Tuning a minibinder against malonyl-[acyl-carrier protein] O-methyltransferase

The target was malonyl-[acyl-carrier protein] O-methyltransferase from Pseudomonadota, an enzyme of biotin synthesis. The site was an exposed β-strand flanked by helices, which the 85-residue binder met with its own third strand and first helix.

Target sequence: MTEAFYTDKTAVRAAFDKAATTYDAAAFLQREIAQRMGERLQYIRVQPERVLDAGCGTGYASAMLRERYPQSRLLELDLAPGMLRVARDQRSGLKALFDRRKPLQLCGDIEALPLATGSVDLIWSNLALQWCNTPDAAFKEFLRVLKPGGLLMFSTLGPDTLKELRAAFADVDGATHVNHFIDMHDLGDALVNSGFATPVMDMEYITLTYPELKPLLADLKGIGAQNATLGRRNGLMGKSTWQRMVASYERFRRDGELPATYEVVYGHAWKPETAPAQKRADGSQVIEFRPRGQA

Starting binder: MEKPFVHAELEISKSGRVKFEIVVVKDGKKLEIKLDAIVGNKEELKEVLRIYSKIHLKSLELIFNRPELSFEEIVRKLEEFIEKL

Modelled complex:
């Protein structure tokens, strides 16, 4: 029924493997969002023994997570083995040889985690969920592998992401050239329906600006964001069609710069405790909120 | 004189779902902040709004550079609003 909007997982894996050796061009956004996730995590009181970085990429959050939770063991998981290789290679040298707590690595799909039920205390998932066909499968796996009282912390992209590029293509060929993203409120609903307690969702826009369109599009290629949807048109665009798209994009120029908008959705939610829960008539549970930075 | 101001909307359902939106417009710049949370009581609501107001109001200060209201005053006004709930 909506198969035209599902992401082809074979194309997703191939794009990430290819991008692992060229990833630095687009890595700024992922590091920036990881820092903003970390700001939110400061206000949440947890002391995890095992932390899963689900969709870890090149391991850009690894240092922050290890510094924040030095007594924990970090598990890095990514679908793309090339990403895991880059993350591992960044820890070369004599120090890495003697690091008893260096991250363990898993190659796997967040929709089918190679982890036992109740095996981790915190799941960190930065900009990974937007690659799933449905977030429901990933959320069910996250809930399964979390211990009771465990925390899911994630970021993803929302529907207004690349709205400028989407608008420029809409008048040109009608094909889907940008991934479809799930609204913040629908993600919150999916968390509740999967069995998470007290989800908290927020969002912000991050706008990157470029003097020219070519570097903007190169950044999208570097993170593998193009041509990932099944509804996209595979094929060469005619020269005149391309020129019309470029001309259409120029209408967004402000102060000499072209914008690329990212709607960043942040969320966290808890796995319910295993103690007898008081269920309400609507099926909700009473779970205590545990902020970290409260004075 | 630039006319845009802070506009905020709060929607609370009987199930305890809270949707909160702030729109700030000044000097041709727009900041839009959205929050969607499920809370079990009024104290949880206050805590969520307090935390996320701090997070997003830092962005407001960075984007608008010396906003007419100080960060502390904006947080205080939001806390006063929360107390009236």

Every structure and every effect on binding below was a computational judgment about a predicted interface, and none was measured.

1. The first round combined E9K, I38L, G40K and L62K. Only Ile38, in a binder loop, had engaged the target, lying against Pro199 with a backbone hydrogen bond. The variant was predicted to outperform the start and became the parent, the design that later swaps built on. Leu38 kept both contacts, Lys40 reached target Thr198, Lys62 sat near the like-charged target Arg36, and Lys9 stayed clear. The added loop contact may have helped, but no swap was isolated.

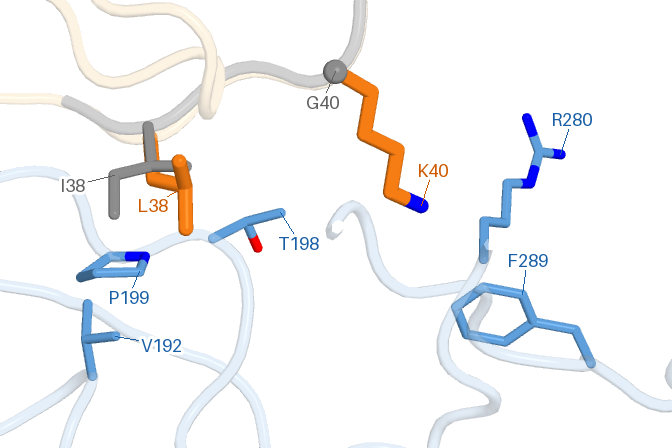
I38L and G40K near target Val192, Thr198 and Pro199, with old side chains gray, new ones orange and target residues blue. In every panel, a dashed line is a polar contact in that particular model; some don't hold up in repeat predictions, and the text doesn't count them.

2. Next came L35Y, D36T, A37V and H56F. Leu35 had grazed the target strand, Asp36 had hydrogen-bonded to target His185 and the Met201 backbone, Ala37 had rested on target Val200, and His56 had bonded to target Asp202. In two words, the prediction was much worse. No reliable binding arrangement emerged. Crowding the paired strands or losing polar bonds could each have contributed.

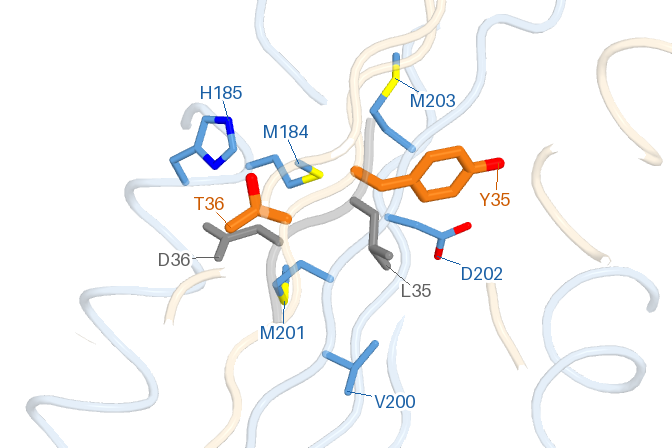
D36T and L35Y laid onto the parent's pose, beside target Met184, His185 and Val200 through Met203.

3. D36W and K54L replaced the aspartate bonded to target His185 and a helix lysine that brushed target Tyr43. The modelled grip neither tightened nor loosened, so the parent stayed. Trp36 kept the backbone bond and spread over target Met184, His185, Gly188, Pro199 and Met201. However, the hydrogen bonds to His185 from binder positions 36 and 17 vanished, as did Lys34's contact with target Met184, perhaps cancelling the gain.

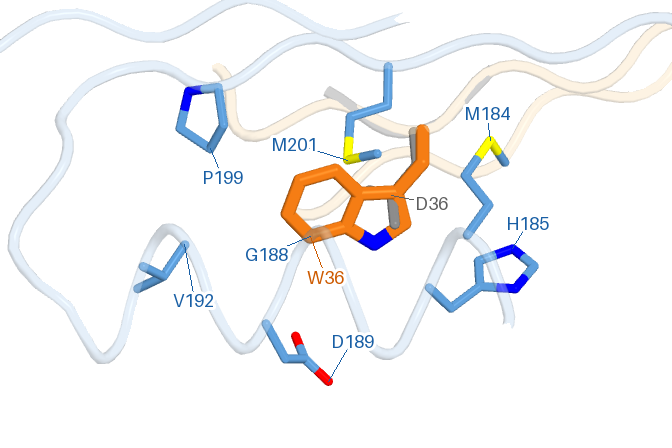
D36W among target Met184, His185, Gly188, Pro199 and Met201.

4. R17K came with I51A. Arg17 had paired with target Asp189 and hydrogen-bonded to the His185 backbone, while Ile51 had leaned on target Tyr43. Predicted association was disfavored relative to the parent. Lys17 kept the salt bridge but lost the hydrogen bond, and Ala51 still met Tyr43. Arginine's branched tip serves two partners more readily than lysine's amine, and alanine buries less surface, so either swap could have been costly.

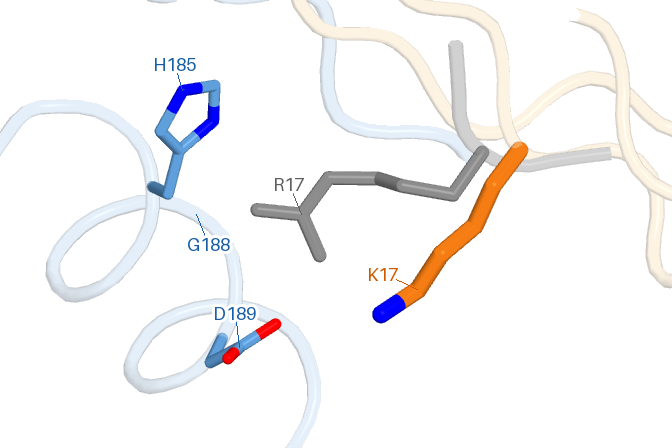
R17K beside target His185, Gly188 and Asp189.

5. K62L and E83D changed the lysine near target Arg36 and a glutamate outside the interface. Together they left predicted affinity about the same and were not kept. Neither new residue held a target contact. Apparently the like-charge pairing cost little, and Lys62 had probably not driven the first round's gain.

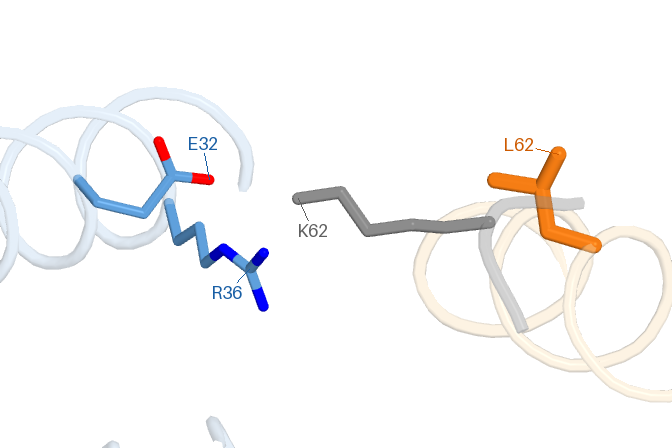
K62L near the target's Glu32 and Arg36.

6. This round tried K34Y and Y52N. Lys34 had lain against target Met184 and Met203, sharing a backbone bond with the latter, and Tyr52 had covered target Arg40, Val200 and Asp202. The computed complex appeared far less stable than the parent's, and the binder could not be placed with confidence. Asparagine may have left the ring's space unfilled, though the bulkier Tyr34 was also a suspect.

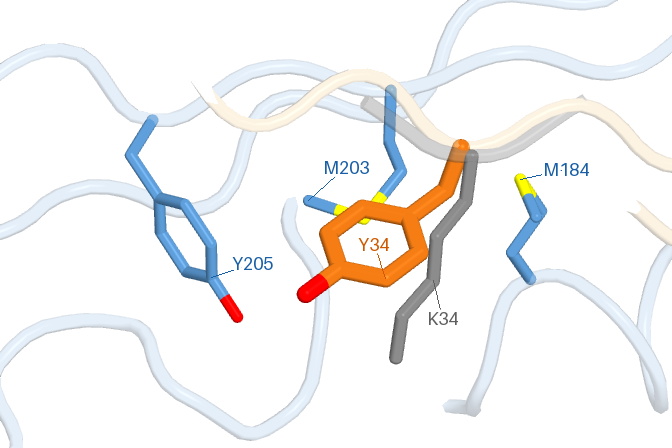
K34Y beside target Met184, Met203 and Tyr205.

7. I12K and E61K altered residues in the binder's first strand and first helix, neither in lasting contact with the target. On assessment, this binder was predicted to outperform the parent, and it took over that role. Neither lysine engaged the target. Elsewhere, Ile55 gained contact with target Glu39 and Lys40 eased off target Thr198. These small changes did not explain the improvement.

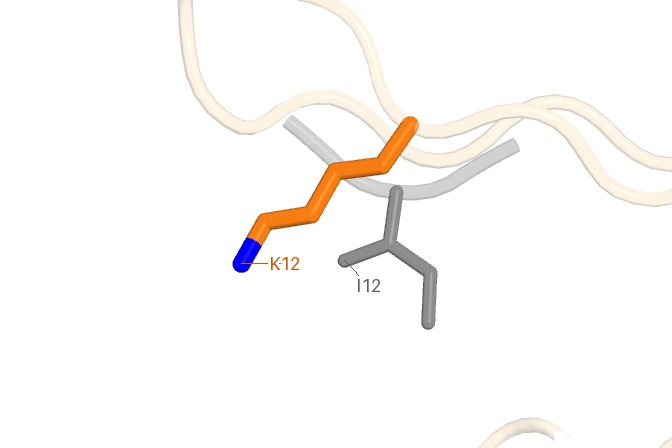
I12K, with no target residue close enough to draw.

8. A37K and H56K put lysines where Ala37 had met target Val200 and His56 had hydrogen-bonded to target Asp202. The short verdict from the prediction was far worse, with no dependable bound structure. Lysine opposite aspartate sounds attractive, but long charged side chains probably fitted poorly here, and burying a charge costs its favorable contact with water.

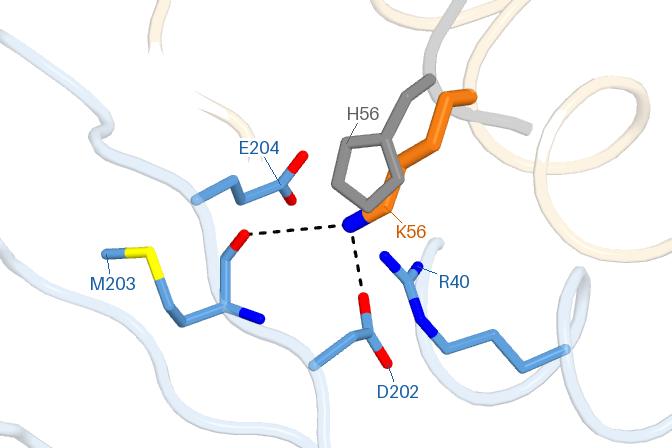
H56K near target Arg40, Asp202, Met203 and Glu204.

9. The swaps were K19A, K34A, L35M and I51M. Lys19 had contacted target His185, Lys34 target Met203 and Ile51 target Tyr43, while Leu35 had skimmed the target strand. The predicted grip loosened. Ala19 hardly reached His185, although Ala34 kept its backbone bond and contact with Met203, Met35 met target Asp202, and Met51 stayed on Tyr43. Binder Tyr52 traded target Arg40 for Met201. Shortening the lysines or adding flexible methionines may have outweighed the new contacts.

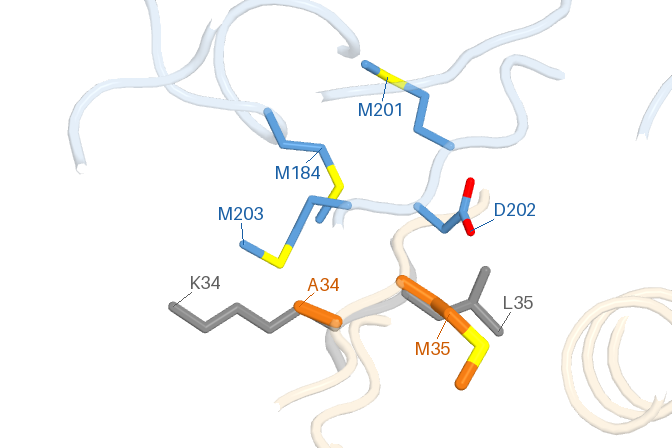
K34A and L35M, with the parent laid onto the new pose, near target Met184 and Met201 through Met203.

10. K19H and L35N revisited the lysine against target His185 and the leucine lightly touching the target strand. Modelled association was strongly disfavored relative to the parent. Yet both new residues made hydrogen bonds, His19 to target His185 and Asn35 to the target's Met201 backbone. Meanwhile Lys58 lost its salt bridge to target Glu39, and Asp36 shifted its packing from His185 to Met201. Those losses, or giving up a hydrophobic side chain at 35, plausibly cost more than the bonds returned.

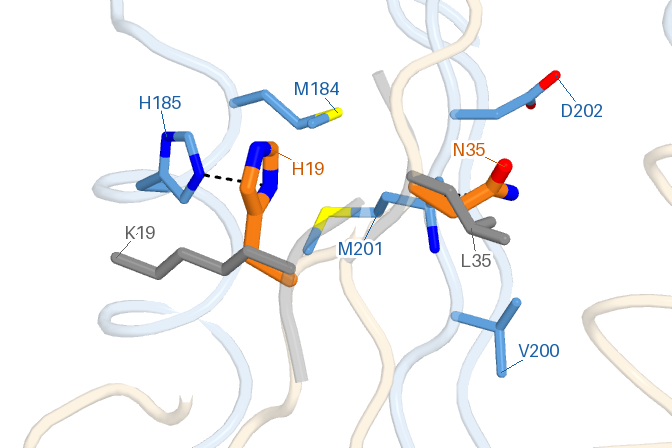
L35N and K19H beside target Met184, His185, Met201 and Asp202.

11. E32N, A37V, I51Y and I55L went in together. Glu32 had touched target Tyr205, Ala37 target Val200, and both isoleucines target Tyr43, with Ile55 also reaching Glu39 and Arg40 on that helix. The changes sharply decreased predicted affinity and left no trustworthy placement to inspect. Extra bulk at 37 or 51 might have pushed the surfaces apart.

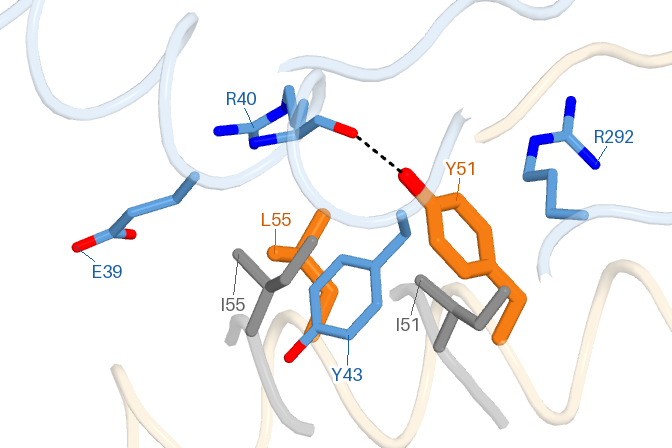
I55L and I51Y near target Glu39, Arg40 and Tyr43.

12. L31Y and R76K changed residues in the binder's third strand and second helix, neither of which had a regular target partner. The modelled complex appeared more stable, and this variant became the parent. Tyr31 just brushed target Glu204, Lys76 remained apart, and the binder settled into a different position. That reseating may have mattered more than so faint a contact.

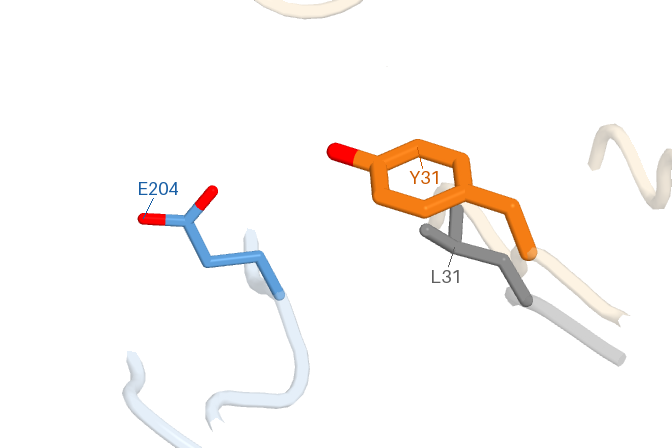
L31Y beside target Glu204.

13. Y31L and K40G undid earlier swaps, alongside L35M and L38M. Tyr31, Lys40 and Leu35 had made glancing contacts with target Glu204, Thr198 and the strand between them, respectively, and Leu38 had held target Pro199. This binder was predicted to underperform the parent. Leu31 and Gly40 made no contact, Met35 met target Asp202, Met38 preserved the Pro199 interactions, and the binder moved. Losing the peripheral contacts was one possible cause, and Met35, shared with round 9, was another.

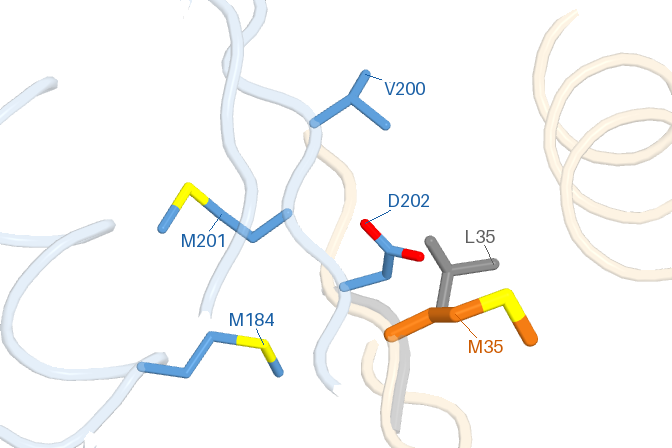
L35M near target Met184, Val200, Met201 and Asp202.

14. This round combined E32K, L38I, E47R and K54R. Leu38 had sat on target Pro199, while the others had made light contacts: Glu32 with target Met203 and Tyr205, Glu47 with target Ile287, and Lys54 with target Tyr43. Summed up briefly, the prediction was much worse. The binder repositioned, with Lys32 against Tyr205, Arg47 out of contact, and positions 38 and 54 keeping their partners. The contacts explained little, though the two charge reversals may have been responsible.

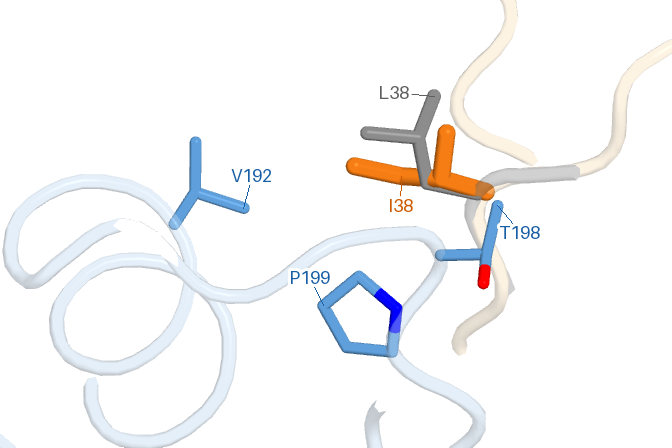
L38I beside target Val192, Thr198 and Pro199.

15. The swaps here were A37R, E44R, V48I and Y52Q. Ala37, Val48 and Tyr52 had clustered around target Val200. Val48 had also met target Ile287, Tyr52 had hydrogen-bonded to target His268, and Glu44 had grazed target Val286. The predicted grip loosened drastically, and no credible docking remained. Inserting arginine and removing an aromatic ring likely disrupted that hydrophobic cluster.

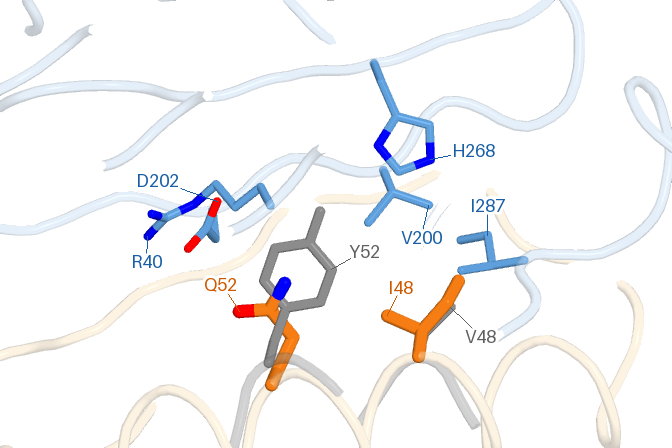
Y52Q and V48I laid onto the parent's pose, among target Arg40, Val200, Asp202, His268 and Ile287.

The best design was the round 12 variant, carrying E9K, I12K, L31Y, I38L, G40K, E61K, L62K and R76K. It was predicted to bind far better than the start, with a confidently modelled interface.

Final binder: MEKPFVHAKLEKSKSGRVKFEIVVVKDGKKYEIKLDALVKNKEELKEVLRIYSKIHLKSLKKIFNRPELSFEEIVKKLEEFIEKL

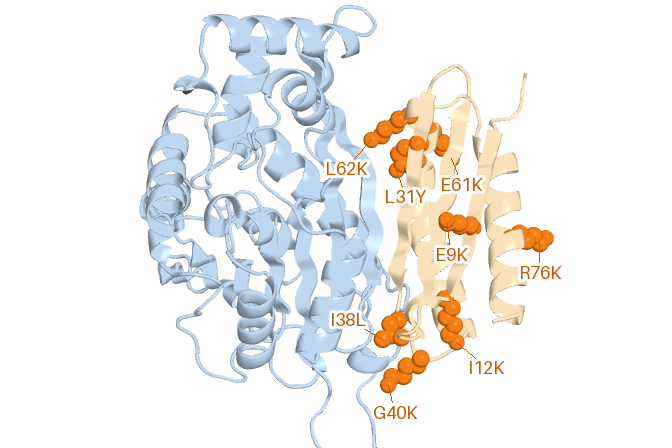
The final complex, with the target pale blue, the binder pale orange and side chains that differ from the start as orange spheres.

The predictions favored keeping the backbone pairing of binder positions 34, 36 and 38 with target Met203, Met201 and Pro199. Around target Val200, they favored a small Ala37, a hydrophobic Val48 and an aromatic Tyr52, with isoleucines at 51 and 55 against target Tyr43 and leucine retained at 35. The preferred polar partners were Arg17 for target Asp189 and the His185 backbone, Lys19 and Asp36 for target His185, His56 for target Asp202, and Lys58 for target Glu39. Tryptophan also appeared tolerable at 36.

They disfavored variants that enlarged Ala37, replaced Leu35, Ile51, Tyr52 or His56, or reversed the charges at 32 and 47, although those swaps always came with others and individual blame remained uncertain. Extra hydrogen bonds or broader contact did not guarantee a gain. The predicted improvements came from rounds that preserved the central contacts while changing the rim and residues beyond it.